Q: What surface does the binder cover?

A: A mostly helical face, mixing hydrophobic and polar side chains, on an HPt domain-containing protein from Monoglobus pectinilyticus. Every structure and binding outcome here comes from prediction, not measurement.

Q: The target sequence is: MTIIEFWDELGIDKDEVSARFVGNMDLAAKCTMKYIDDNTFNELQTAMAEQNYSGIEIAAHTLKGVAGNLGFSEIQKIGQRMVDNVRANIYDSLDEDFEKLKIEQKKVCELAKQL

The starting nanobody is: QVQLVETGGGLVQTGGSLRLSCKASGRLDDRYVSGWFRQAPGKERDFVAKIRWSDGSTTYADSVKGRFTISRDNASNMVYLLMNNLKPEDTAVYYCAAGLDLLSDNEDPELYPYWGQGTQVTVSS

The two are predicted to dock like this:
Amino acid sequence: MTIIEFWDELGIDKDEVSARFVGNMDLAAKCTMKYIDDNTFNELQTAMAEQNYSGIEIAAHTLKGVAGNLGFSEIQKIGQRMVDNVRANIYDSLDEDFEKLKIEQKKVCELAKQL
Amino acid sequence: QVQLVETGGGLVQTGGSLRLSCKASGRLDDRYVSGWFRQAPGKERDFVAKIRWSDGSTTYADSVKGRFTISRDNASNMVYLLMNNLKPEDTAVYYCAAGLDLLSDNEDPELYPYWGQGTQVTVSS
């Protein structure tokens, strides 16, 4: 599977994301694999389990930033919502948001195995 | 497209100081990291320092901590490397680089699509 086919399967704006990598498709694939292998998602899961709201904000903020750069717009959106809610001391939707985030992360990771 | 130009290299005595400058022509915003790398003769390009444009946070190689300071000026698209207490081991060609702000691996030169031409720093004993 090419990075272009990967973006197509996820509905990613290929022109916008490709421009961020200066049209270097090998670089885009390497950066996608670095995201998949990174520990930030596991750190968010740990912070959720511990109800560590500062840790949730930090991990979600990092995750949404990198996901946005890679074109994973749903992960970015959910991560931003979690950050905004923690900053507002609103915690009652965090579990629901994290469950949605897990689904999106799994979808990206399973598809990325075919790169 | 981003073009990067380094200035400020030169010859300096052990214990001396230099400030390297990197001018970016083109748009850098909070999606990017700027970094400095160096390459000594016969060696690979090694990480020196990086700065995130989003929050200004910095990371340094262990060999330069406490001696080197990376900084930025968003208004002028400038990145600086202030090098104090220079040692002969710091002799290298210094490169400015820019790439997308990614998680833990912005120290890997392969993740940077934009590079300057390099500026020579020579530290005499």

Numbering runs sequentially along each chain, without an antibody scheme. What do the nanobody substitutions R31Q in CDR1 and S104H and D105E in CDR3 do?

A: The start has no reliable pose, so the old contacts are unknown. Predicted affinity is essentially unchanged, and the start remains the running best. Q31 hydrogen-bonds to target N69, H104 to target D38, and E105 forms a salt bridge with target K34, yet these polar contacts bring no net gain.

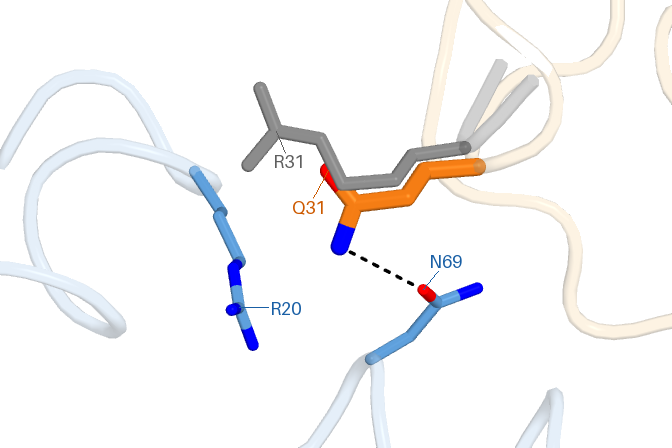
R31Q beside target R20 and N69, with the old side chain gray, the new one orange and target residues blue. In every panel, a dashed line is a polar contact in that particular model; the discussion ignores those that don't recur across predictions.

Q: What about S104N with P113L, both in CDR3?

A: Again, the old residues cannot be placed. Predicted affinity rises, making this the running best. L113 rests against target F21 and L27, while N104 only grazes target D38 and T40. Leucine plausibly suits that hydrophobic patch, though either substitution could be responsible.

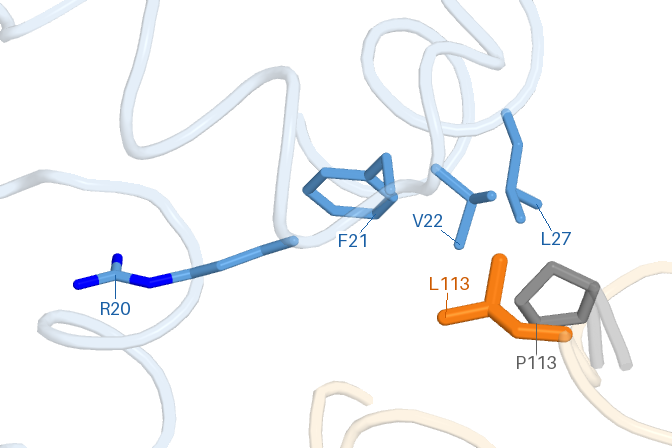
P113L with target R20, F21, V22 and L27.

Q: Next come R52Q and S54N in CDR2, with L111D in CDR3.

A: R52 and S54 brush target T62 and H61 respectively, and L111 lies against target K30 and K34. The trio underperforms in silico and is dropped. No dependable pose emerges. Aspartate might seem suited to lysines, but their long hydrocarbon stems may prefer a nonpolar partner; the CDR2 substitutions could also contribute.

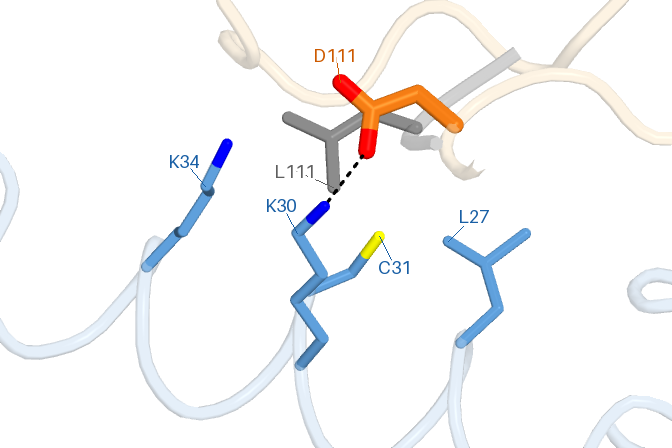
L111D with target L27, K30, C31 and K34.

Q: And L111F alone?

A: This replaces the same leucine against target K30 and K34. It is predicted to boost binding and is kept. F111 retains both lysines and reaches target L27 and C31, so the larger ring probably fills the site better. Elsewhere, binder L103 trades target K34 for V66, and binder D108 loses its salt bridge to target K30.

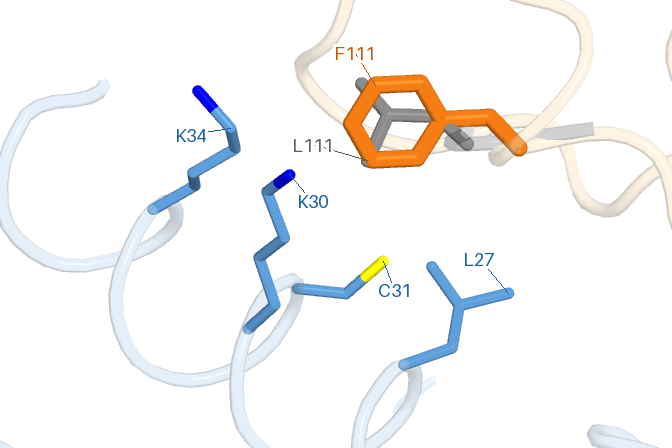
L111F with target L27, K30, C31 and K34.

Q: How do R31L, E110L and Y114I fare together?

A: R31 sits near the like-charged target R20 and hydrogen-bonds through the backbone to target N69. In CDR3, E110 forms a salt bridge with target K30, and Y114 touches target V22. Predicted affinity falls sharply, so the running best stands. The pose becomes uncertain. Losing the charge pair or the aromatic ring could matter, but no single substitution can be blamed.

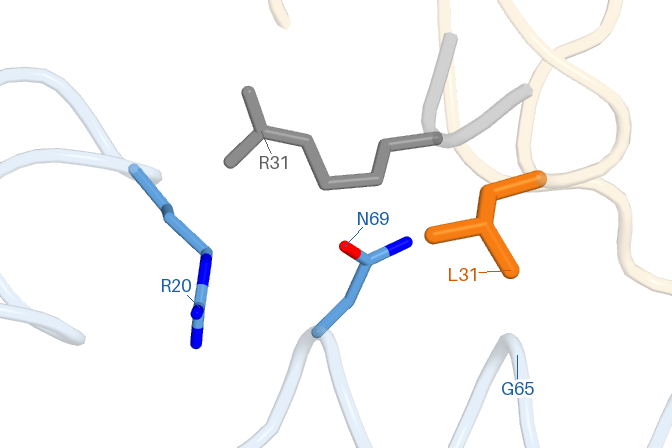
R31L with target R20, G65 and N69.

Q: What happens with L100M in CDR3?

A: L100 nestles against target R20, F21 and N69. The substitution is expected to reduce affinity and is discarded. M100 keeps R20 and N69 but loses F21, suggesting that branched leucine meets that ring better than slender, flexible methionine.

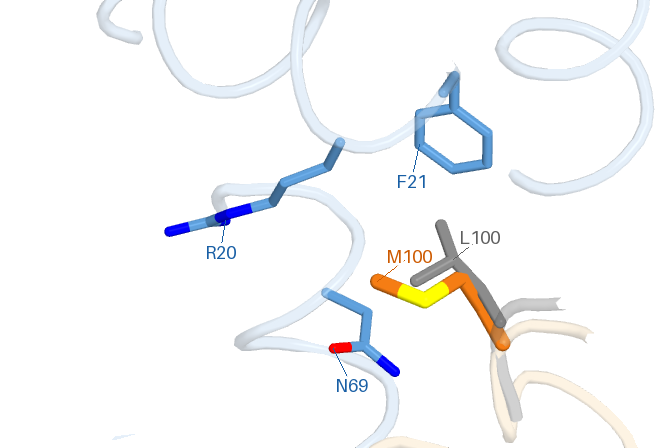
L100M with target R20, F21 and N69.

Q: And L102F, in the same loop?

A: L102 contacts target F21, C31, N69 and L70. The variant underperforms in silico and is set aside. F102 exchanges N69 for target V66 while keeping the rest. The ring may be too bulky here, although the contacts alone do not show that.

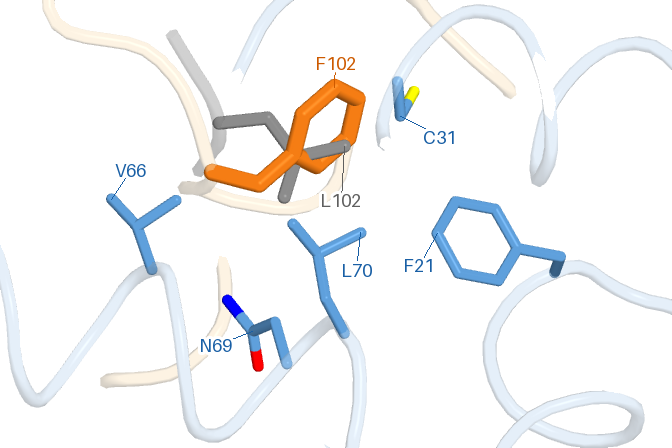
L102F with target F21, C31, V66, N69 and L70.

Q: The next step combines D29N in CDR1 with L102V and L103M.

A: D29 has no lasting contact, L102 sits as before, and L103 touches target Y35, D38 and V66. Together they are expected to enhance affinity, giving a new running best. N29 stays free, V102 contacts target C31 and L70, and M103 lies against target C31 and K34. Binder R31 adds packing with target R20 and a hydrogen bond to N69, while binder N104 gains a backbone hydrogen bond to target D38. The loop may seat better, but the credit cannot be divided.

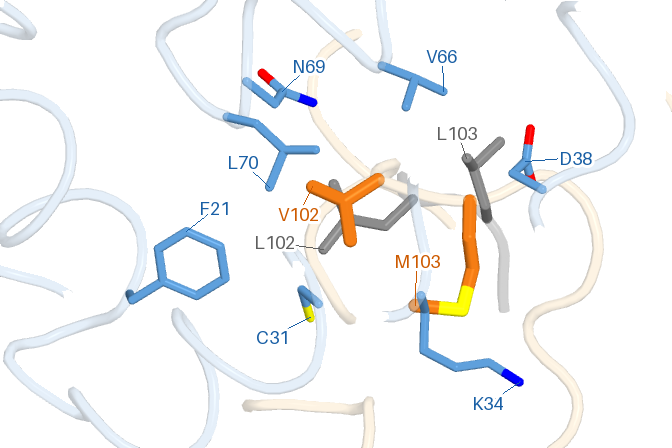
L102V and L103M with target F21, C31, K34, D38, V66, N69 and L70.

Q: What about R31T with E110W?

A: R31 lies against target R20 and N69, hydrogen-bonding to the latter, and E110 pairs with target K30. Predicted affinity falls steeply, and neither is kept. T31 retains only the backbone bond to N69. W110 touches target L27 and K30 but cannot form a salt bridge. The added nonpolar contact apparently fails to offset what is lost at one or both positions.

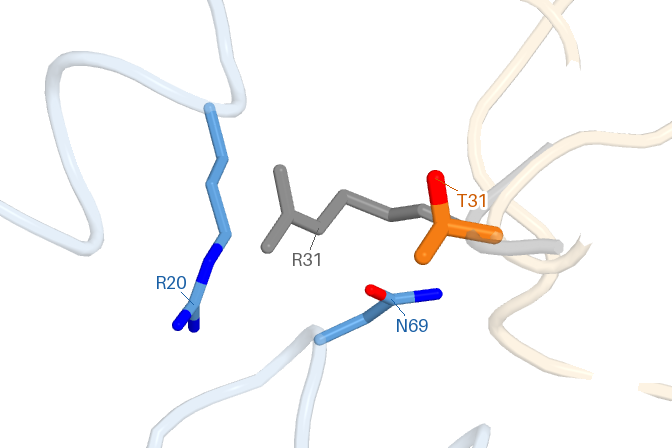
R31T with target R20 and N69.

Q: What does R52G do?

A: R52 only skims target T62 and V66. Removing its side chain is predicted to diminish binding, so arginine stays. G52 makes no persistent contact. Such light contacts hardly explain the loss; glycine might loosen CDR2.

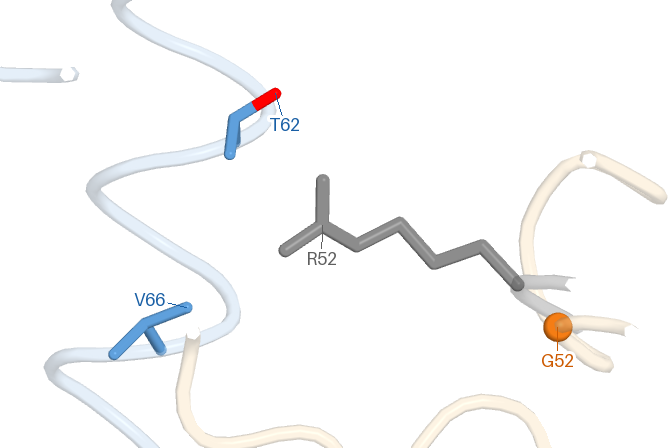
R52G with target T62 and V66.

Q: And D55N in CDR2 with P109E in CDR3?

A: Neither old residue consistently touches the target. Predicted affinity holds roughly level, leaving the running best in place. N55 grazes target T62, E109 stays free, and binder F111 loses contact with target K30. Both positions seem peripheral.

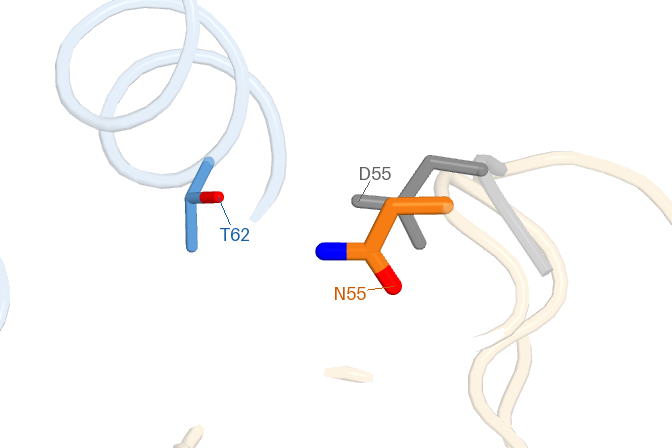
D55N with target T62.

Q: How does N104G compare?

A: N104 has a backbone hydrogen bond to target D38. The variant performs about equally in silico and is not adopted. G104 has no steady contact, binder V102 picks up target N69, and binder F111 loses target K30. The bond to D38 appears dispensable here.

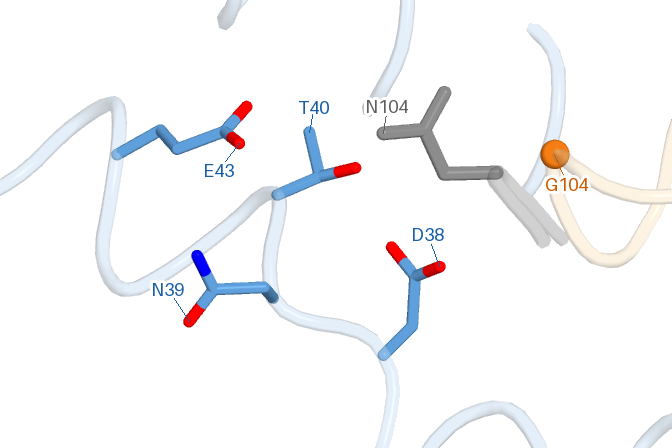
N104G with target D38, N39, T40 and E43.

Q: What about V102A with F111L?

A: V102 touches target C31 and L70, while F111 spans target L27, K30, C31 and K34. The pair is expected to reduce affinity greatly and is rejected. A102 keeps its partners and adds target F21, but L111 loses C31, and binder Y114 leaves target V22. Shrinking both side chains probably loosens the packing, consistent with the earlier advantage of phenylalanine at 111.

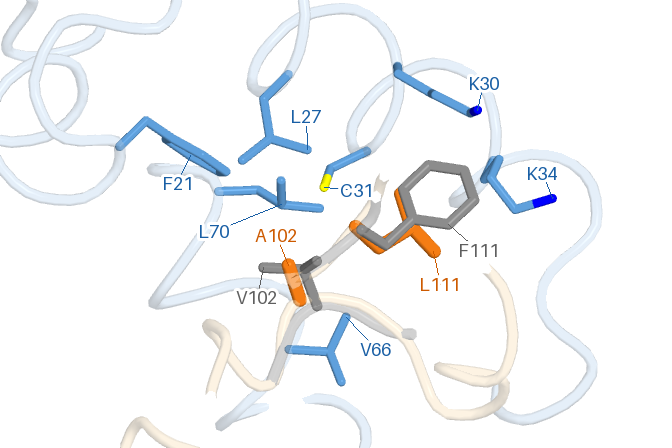
V102A and F111L with target F21, L27, K30, C31, K34, V66 and L70.

Q: And L100T?

A: L100 now rests on target R20 and F21. The variant underperforms badly in silico, so leucine remains. No trustworthy pose is found. Threonine is shorter and more polar, and probably cannot cover F21, the contact methionine also loses.

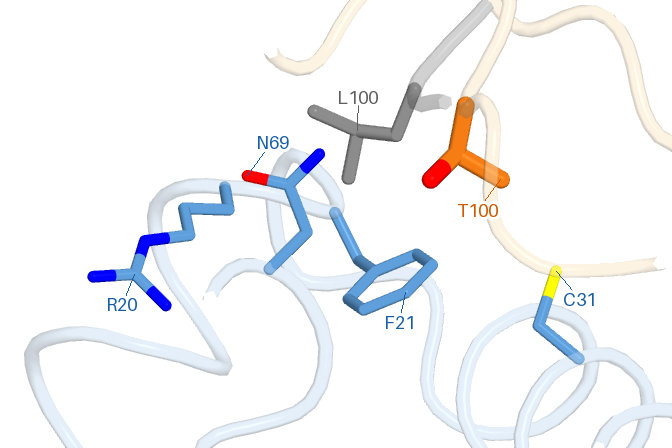
L100T laid onto the earlier design's pose, with target R20, F21, C31 and N69.

Q: What does N106L in CDR3 do?

A: N106 has no stable contact with the target. Predicted affinity rises, and this becomes the running best. L106 makes none either, so its contacts leave the gain unexplained; an effect on loop shape is possible.

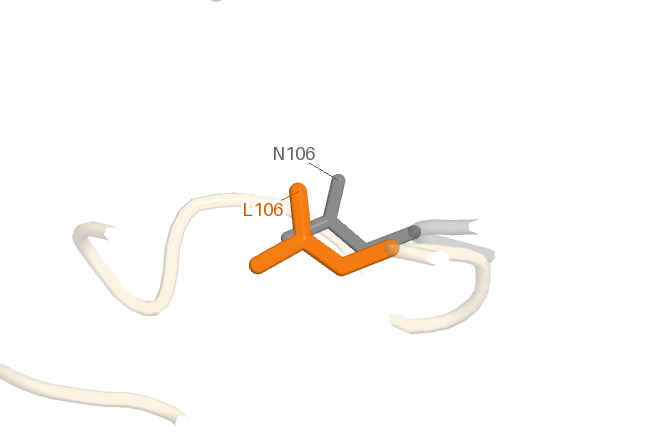
N106L, with no target residue close enough to be drawn.

Q: And N104V?

A: In the running best, N104 hydrogen-bonds to target N39 and T40, besides its backbone bond to D38. Valine is predicted to diminish binding and is not kept. V104 retains only the backbone bond, binder M103 loses target C31, and binder V102 gains target N69. Since glycine is tolerated in the earlier design, a branched nonpolar group fitting poorly at this polar edge may matter more than the lost hydrogen bonds.

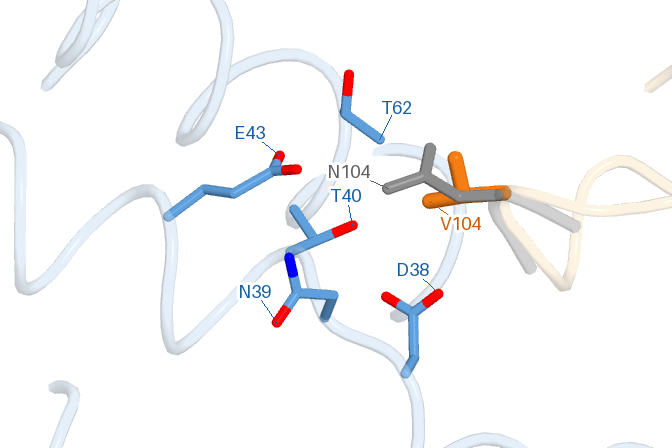
N104V with target D38, N39, T40, E43 and T62.

Q: Which design is best overall?

A: The one carrying D29N, L102V, L103M, S104N, N106L, L111F and P113L. It far outperforms the start in silico and has a confidently predicted interface.

Its sequence is: QVQLVETGGGLVQTGGSLRLSCKASGRLNDRYVSGWFRQAPGKERDFVAKIRWSDGSTTYADSVKGRFTISRDNASNMVYLLMNNLKPEDTAVYYCAAGLDVMNDLEDPEFYLYWGQGTQVTVSS

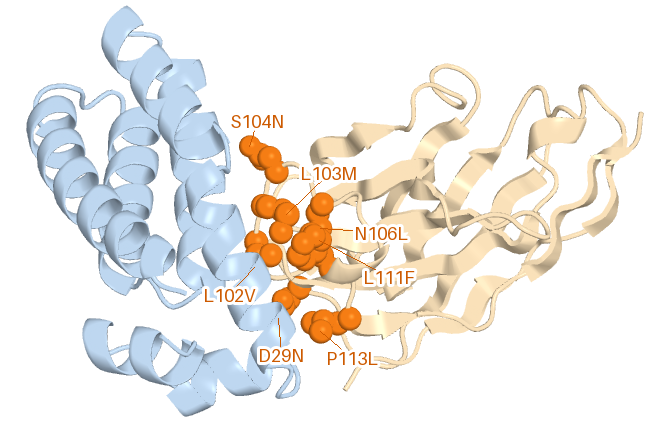
The final complex, with the target pale blue, the binder pale orange and side chains that differ from the start as orange spheres.

Q: What does this target want from a binder?

A: The predictions favor a CDR3 that lays well-fitted hydrophobic side chains across the helical face. Single substitutions give the clearest evidence: leucine at binder position 100 against target R20 and F21, and phenylalanine at 111 across target L27, K30, C31 and K34. Combined substitutions support valine at 102 against target C31 and L70, methionine at 103 against C31 and K34, and leucine at 113 against F21 and L27. Binder Y114 covers target V22.

Around that core, the favored design keeps polar partners: binder R31 and the D101 backbone for target N69, binder E110 for target K30, and binder N104 for target D38, N39 and T40. R52 and L106 are also favored, for reasons their contacts do not reveal.

The predictions disfavor methionine or threonine at 100, phenylalanine at 102, valine at 104, glycine at 52, and shrinking 102 and 111 together. Aspartate at 111 and replacing both R31 and E110 also look risky, though each appears only within combined substitutions.